# Side-chain changes in a minibinder against a Bacillota alpha-L-fucosidase

## Sequences and site

Target, an alpha-L-fucosidase from Bacillota (possibly a single domain): MNELGEPIPWEACITLNDHWGYHATDKNYKSPRQVIRALVECVSKNGNLLLNVGPDAKGEIPKESLAILSVVGEWLRRNGDSIYGCGIAALPKPEWGRYTQKGNKLYAHIFDRGIGPIYFQGLKGKIKKARLLSDGSELHVETPWMADQYSDTDSGAFIHLAGGDLPDELDTVIELELTEEI

Starting 65-residue minibinder: SDRLRFGGYEAERISEEDGVSTYELRTDDRVFYIAVKGNIQLLVTVDADTPFDPDQLARLREAIS

A model of the two together, with the target as the first chain:
Amino acid sequence: MNELGEPIPWEACITLNDHWGYHATDKNYKSPRQVIRALVECVSKNGNLLLNVGPDAKGEIPKESLAILSVVGEWLRRNGDSIYGCGIAALPKPEWGRYTQKGNKLYAHIFDRGIGPIYFQGLKGKIKKARLLSDGSELHVETPWMADQYSDTDSGAFIHLAGGDLPDELDTVIELELTEEI
Amino acid sequence: SDRLRFGGYEAERISEEDGVSTYELRTDDRVFYIAVKGNIQLLVTVDADTPFDPDQLARLREAIS
Repeated sequence: MNELGEPIPWEACITLNDHWGYHATDKNYKSPRQVIRALVECVSKNGNLLLNVGPDAKGEIPKESLAILSVVGEWLRRNGDSIYGCGIAALPKPEWGRYTQKGNKLYAHIFDRGIGPIYFQGLKGKIKKARLLSDGSELHVETPWMADQYSDTDSGAFIHLAGGDLPDELDTVIELELTEEI
Repeated sequence: SDRLRFGGYEAERISEEDGVSTYELRTDDRVFYIAVKGNIQLLVTVDADTPFDPDQLARLREAIS
């Protein structure tokens, strides 16, 4: 952190809201989903999250704040490898969410699911193994080269997620073990 | 280190458990507690005259352990 606004790393400060309402510049508590996505955004840009948790006038942390933190904590116990020790990935921001990275592990945070498989631009031939981080389920990686010998090679890879909804409504994380660190 | 820079001041570490370091900064008007693990920091700000039971900090540490 640098006093002249020269970042290394930068921080985002948000508050859970402690009394009334829309102050964060709003009067609502942030949802666990909002907190987790803010955290991912910070980490994906080599930043940190500073989360303000305000006690009430009696010096007690509100039950609402503790409930939000409990949900966030459970998500971190399942998916914390995608956050702790991670930073920015040397890839363009995907349309569905954000990447975080630690060594040869690339974490795809899927915020918005489109129709069809999840597309990973630039990762054709670079994914050794893919799994859903929360439960370790292995995922099948499909590459166009294997499907079409007569067209120009697409630079990406695809992963199909079963069902219509994302497995984790807060943030679905796919761990990609890369063949080499990007 | 035993110190954390916070807003032009230095907070002192008061505990380290389960990978979470907790820091305290006391000023005339306020007390700040900061629980830190890697990329996540939880900040509690309490008016100096408000009783705050620091055992509550365990709940913060648990959330980011």

Binder residues 39–43 paired through backbone hydrogen bonds with target L49, L51 and V53. The adjoining binder loop and helix ran past target loop residues P55, G59 and I61, then helical residues L66, L69 and R77, ending at target Y84.

The complexes were modeled, and all binding outcomes are predictions from those models, not measurements. Each mutant was compared with the parent, the best design up to that point.

## Strand position 40 and the loop-helix segment

The I40->L/F52->G/I64->S mutant was assessed against the starting design, and its predicted binding was far worse. Binder I40 had rested on target L39, L76 and Y84, whereas L40 met only target L49. Binder G52 and S64 held no stable contacts, and the pose shifted. Thinning several nonpolar side chains at once probably loosened the fit.

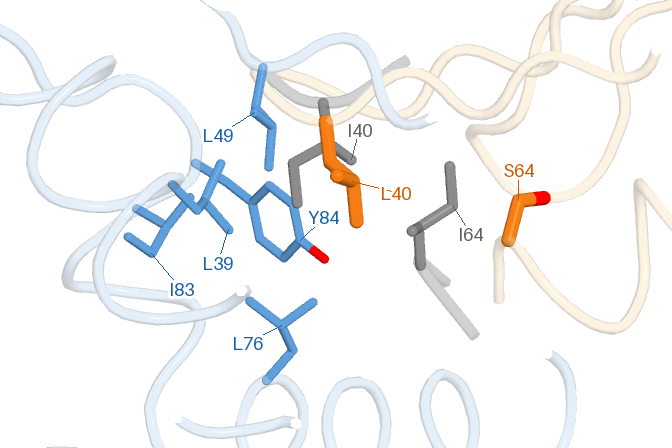
The I40->L and I64->S changes near target L39, L49, L76 and Y84, with old side chains in gray, new ones in orange and target residues in blue. These views use one predicted model apiece and draw its polar contacts as dashes; the text goes by what most predictions agree on, which may be fewer bonds.

With T45->S/P51->E/L60->R in place, the binder was predicted to bind more loosely. Binder positions 45 and 51 only grazed the target, before and after. Binder R60 kept target I61 and reached L66, but the pose moved and binder K37 left target Y84. A charge may have suited those aliphatic neighbors poorly.

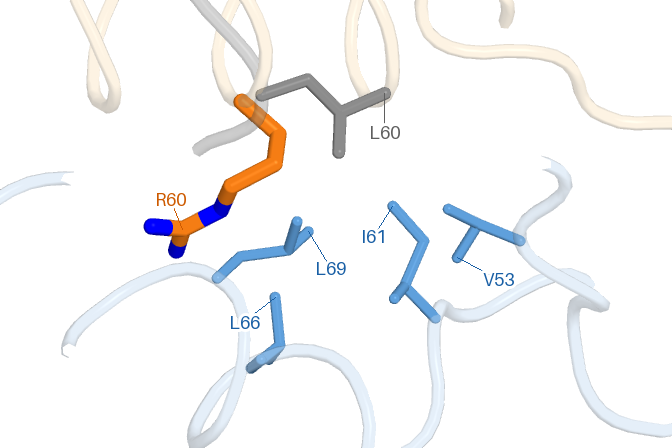
The L60->R change beside target V53, I61, L66 and L69.

The I40->F/Q56->D mutant was a better predicted binder than the parent and replaced it. Binder F40 gave up target Y84, kept L39 and L76, and added L49, L51 and V72. Binder D56 retained the hydrogen bond to the backbone of target I61 but lost that to G59. The ring plausibly filled the hydrophobic pocket more completely, although the changes were not separated.

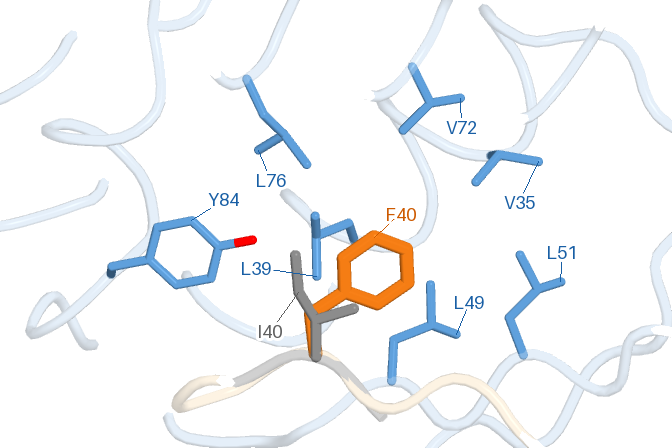
The I40->F change among target L39, L49, L51, V72 and L76.

F52->W/I64->M seemed, in the models, to diminish affinity sharply. Binder F52 had lain against target I61 in the parent, while W52 merely brushed target G59. Binder M64 lost the backbone hydrogen bond to target Y84, and binder D56 and R59 came away from the target. The larger indole may not have fitted beside the target loop.

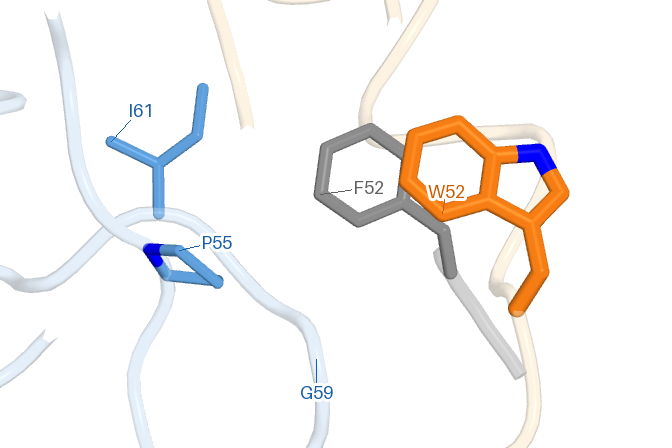
The F52->W change near target P55, G59 and I61.

## The paired strand and the helix face

Following Q41->I/D56->L/I64->M, predicted binding was essentially unaltered, and the parent was kept. Binder I41 preserved the strand pairing and the contact with target L50. Binder L56 lost the hydrogen bond to target I61, while binder T45 gained one to target V53 in a shifted pose. M64 kept its bond to target Y84, and its tolerance here pointed to W52 as the likelier problem in the preceding mutant.

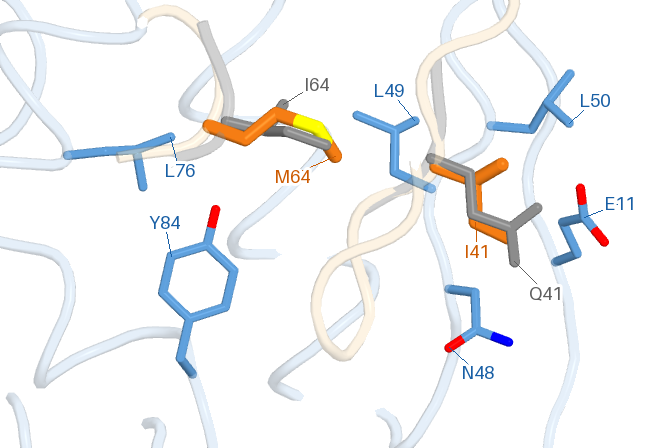
The Q41->I and I64->M changes with target L49, L50, L76 and Y84.

The effect of K37->M/V44->T was to lower predicted affinity. Binder M37 lay on target Y84 as the lysine had, but binder T44 only skimmed target P55, against which the valine had packed. Exchanging a methyl for a hydroxyl may have weakened this nonpolar contact.

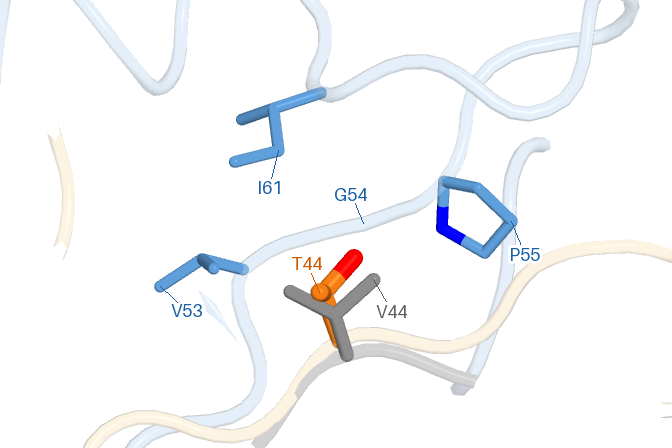
The V44->T change beside target V53, G54 and P55.

When R59->E/L60->P/A63->P was compared with the parent, its modeled binding was judged much worse. Binder E59 lost target L66, P60 moved from target I61 to L69, and P63 had no lasting contact. The binder's hydrogen bonds to target I61 and Y84 also disappeared. Proline lacks a backbone amide hydrogen, so the pair probably distorted the helix.

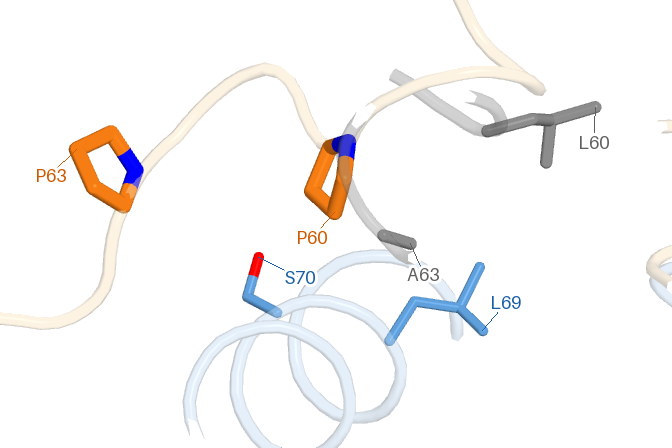
The A63->P and L60->P changes near target L69 and S70, with the old binder laid onto the new pose.

Once it carried L43->A/D53->N, the binder was expected to hold the target less tightly. Binder A43 maintained the strand pairing but no longer covered target L50 and N52. Binder N53 removed a like-charge approach to target E60 and formed a backbone hydrogen bond with target G59. The lost leucine packing, along with binder F52 leaving target I61, may have outweighed those gains.

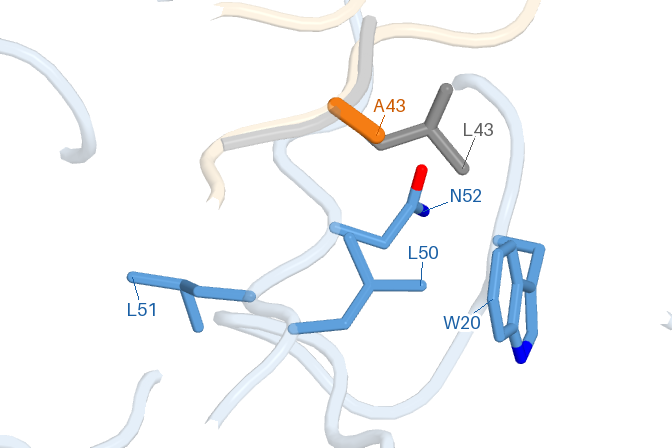
The L43->A change near target W20, L50, L51 and N52.

Toward this target, L43->D/A63->F was a far poorer predicted binder than the parent. Binder D43 still touched target L50 and gained hydrogen bonds to N52. Binder F63 spread from target L69 to L66 and S70, while binder L42 lost target L69. A partly buried carboxylate, or a ring crowding the helices, could have cost more than the new contacts returned.

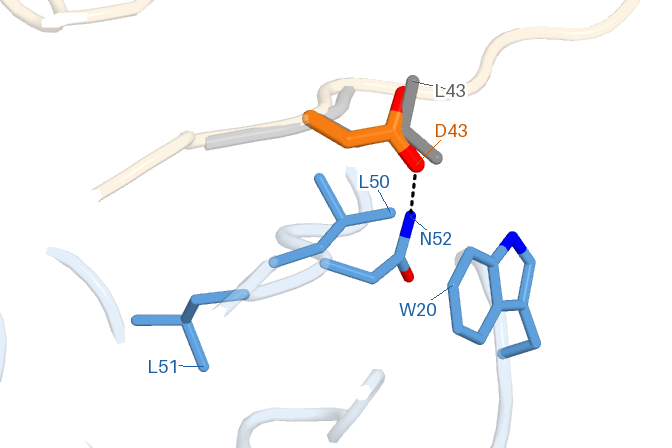
The L43->D change near target W20, L50, L51 and N52.

## The target loop and the region around Y84

V46->L/D53->S/I64->L appeared to enhance computed affinity, and this mutant became the parent. Binder L46 kept target P55 and extended to G59. Binder S53 made no persistent contact but removed the negative charge near target E60, and binder L64 preserved the backbone bond to target Y84. Fuller loop coverage and reduced repulsion may both have contributed.

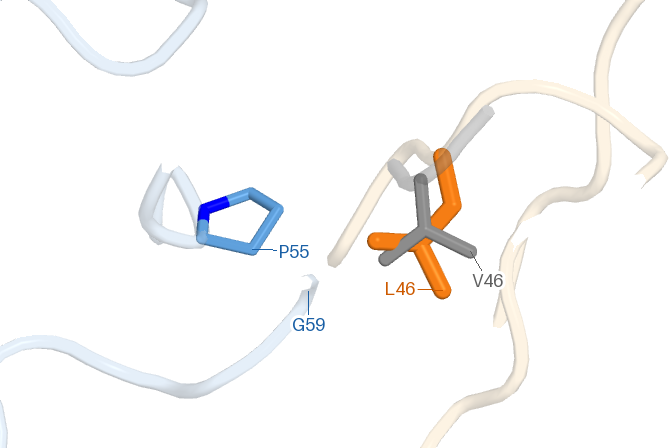
The V46->L change beside target P55 and G59.

After K37->R/A63->V, modeled binding stayed about the same, so the parent was retained. Binder R37 rested on target Y84 and V63 on target L69, like their predecessors. Binder L42 lost target L69, and binder L64 lost its bond to target Y84, suggesting that neither contact was indispensable.

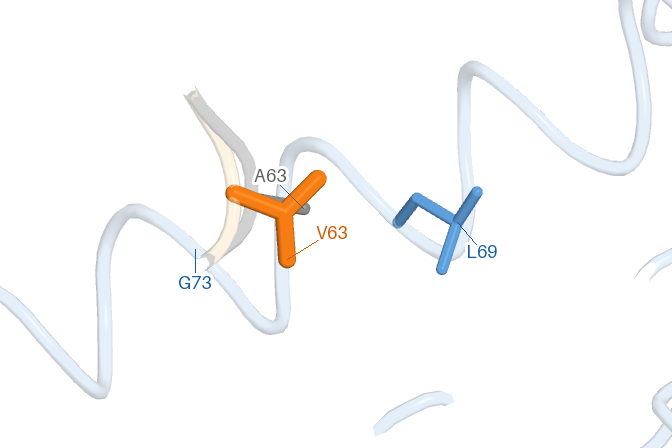
The A63->V change beside target L69 and G73.

## The hydrophobic pocket and the strand above it

The predicted consequence of F40->V/V44->I/A63->Y was a large drop in affinity. Binder V40 reached only target L39 and Y84, abandoning L49, L51, V72 and L76. Binder I44 added target V53, and binder Y63 spread over target L66, L69 and S70, as phenylalanine had. An underfilled pocket and an oversized residue at position 63 were both plausible causes.

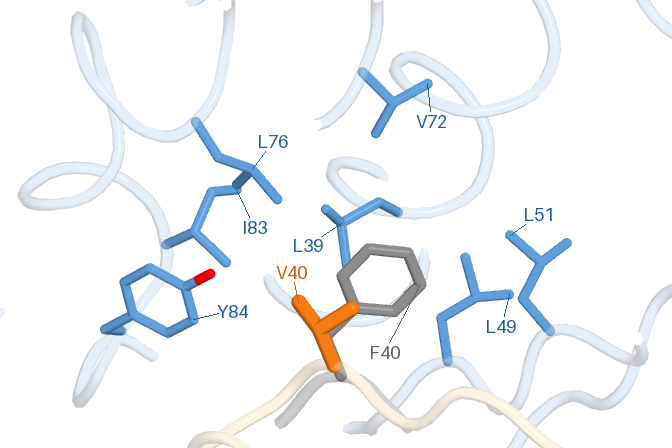
The F40->V change among target L39, L49, L51, V72, L76 and Y84.

Set against the parent, F40->I/D56->M/L64->Y was predicted to bind far worse. Binder I40 returned to its original partners, losing target L49, L51 and V72. Binder M56 touched target I61 without the hydrogen bond, and binder Y64 scarcely met target Y84. Both of those hydrogen bonds had been lost before without penalty, which cast suspicion on the missing ring, though the bulk of Y64 may also have mattered.

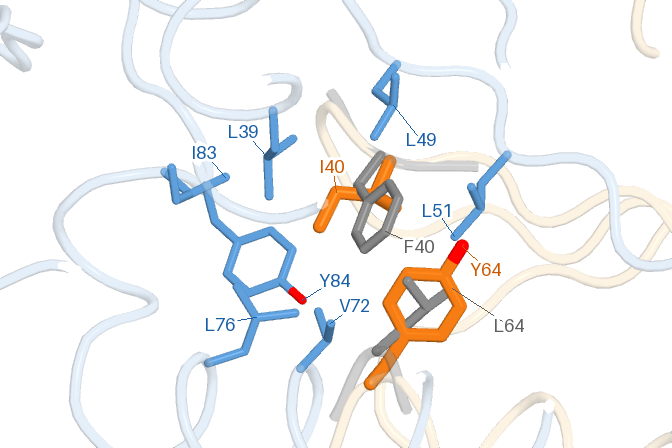
The F40->I and L64->Y changes with target L39, L49, L51, V72, L76 and Y84.

With F40->L/Q41->K/L42->F introduced, the binder was expected to bind much more loosely. Binder L40 retained only target L39 and L49. Binder K41 formed a salt bridge with target E11, and binder F42 kept the leucine's partners, target L51 and L69. The ion pair apparently could not offset poorer pocket filling or possible crowding by F42.

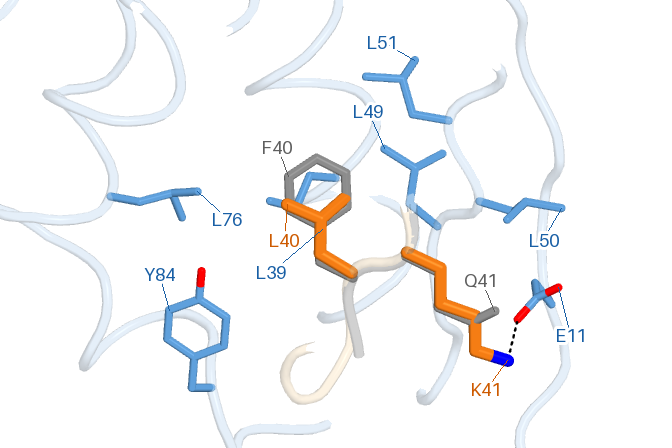
The F40->L and Q41->K changes with target E11, L39, L49, L50, L51 and L76.

The K37->R/L42->I mutant was about as good a predicted binder as the parent, which remained in place. Binder R37 again lay on target Y84, and binder I42 traded target L51 and L69 for V53. A similarly sized aliphatic residue seemed able to find equivalent packing nearby.

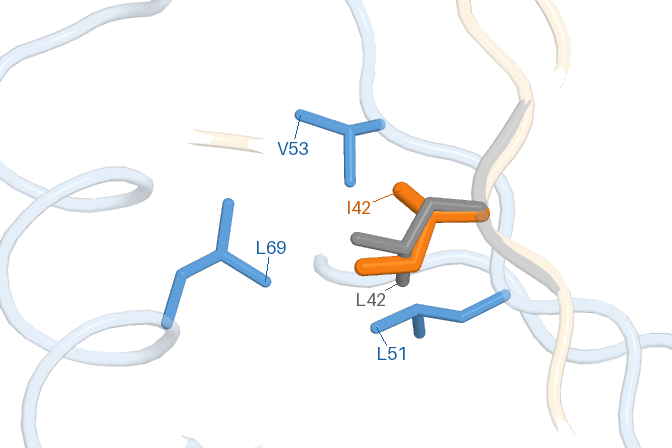
The L42->I change near target L51, V53 and L69.

L42->P/L60->I/E62->L seemed to reduce predicted affinity severely. In the parent, binder L42 had touched target L51 and L69, L60 had touched target I61, and the backbone of E62 had bonded to target R77. The mutant could not be placed reliably on the target, so its contacts offered no explanation. Proline may have disrupted the pairing strand.

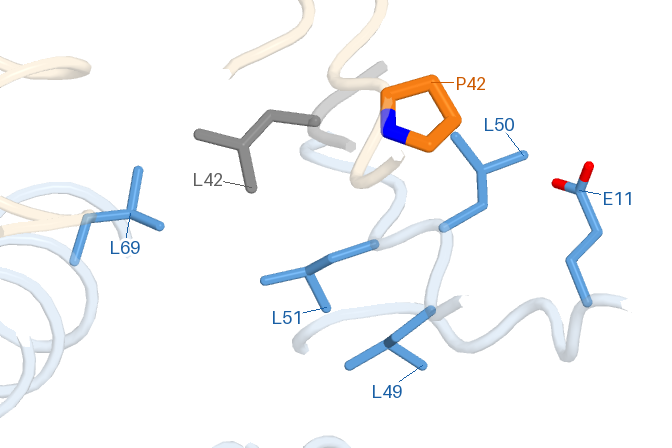
The L42->P change near target L49, L50, L51 and L69, with the mutant laid onto the parent's pose.

Following F40->I/Q41->Y/P51->Q, computed binding was greatly reduced. Binder Y41 preserved the pairing and added target N48, while binder Q51 stayed peripheral. Binder I40 again missed target L49, L51 and V72. Every replacement of F40 had thus accompanied a large predicted loss, although none was tested alone.

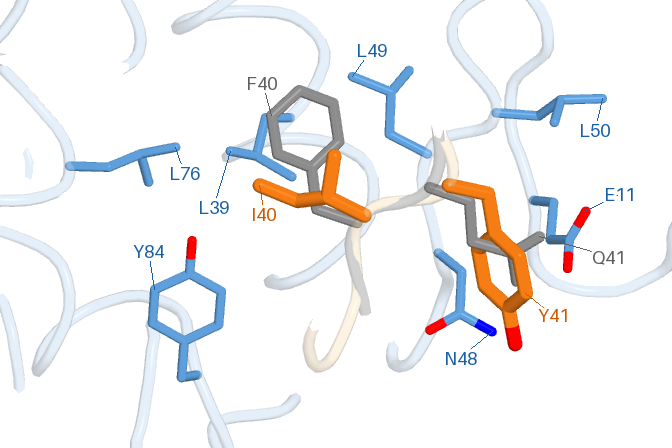
The F40->I and Q41->Y changes with target L39, N48, L49, L50, L76 and Y84.

## What the target wants from a binder

The best design combined I40->F/V46->L/D53->S/Q56->D/I64->L. It had a confidently modeled interface and was predicted to bind better than the starting design.

Its sequence was: SDRLRFGGYEAERISEEDGVSTYELRTDDRVFYIAVKGNFQLLVTLDADTPFSPDDLARLREALS

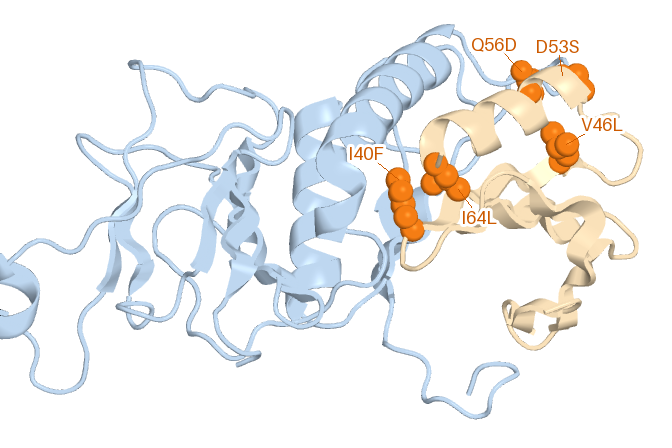
The whole final complex, with the target in pale blue, the binder in pale orange and side chains that differ from the start as orange spheres.

The predictions favored a binder strand paired with target L49, L51 and V53, carrying phenylalanine at position 40 in the pocket formed by target L39, L49, L51, V72 and L76. Along that strand they favored leucine or isoleucine at 42, leucine at 43 over target L50, and nonpolar side chains at 44 and 46 against target P55. Binder position 41 bonded through its backbone and accepted glutamine or isoleucine.

Beyond the strand, the models favored binder F52 and L60 against target I61, an uncharged position 53 near target E60, and alanine or valine at 63 facing target L69. Near target Y84, lysine or arginine served at binder position 37, and leucine, isoleucine or methionine at 64.

The predictions disfavored smaller aliphatic residues at binder position 40, alanine or aspartate at 43, tryptophan or glycine at 52, aromatic rings at 63, and proline within the strand or helix. These preferences were inferred from combined changes, in which added hydrogen bonds or a salt bridge generally failed to make up for lost hydrophobic packing.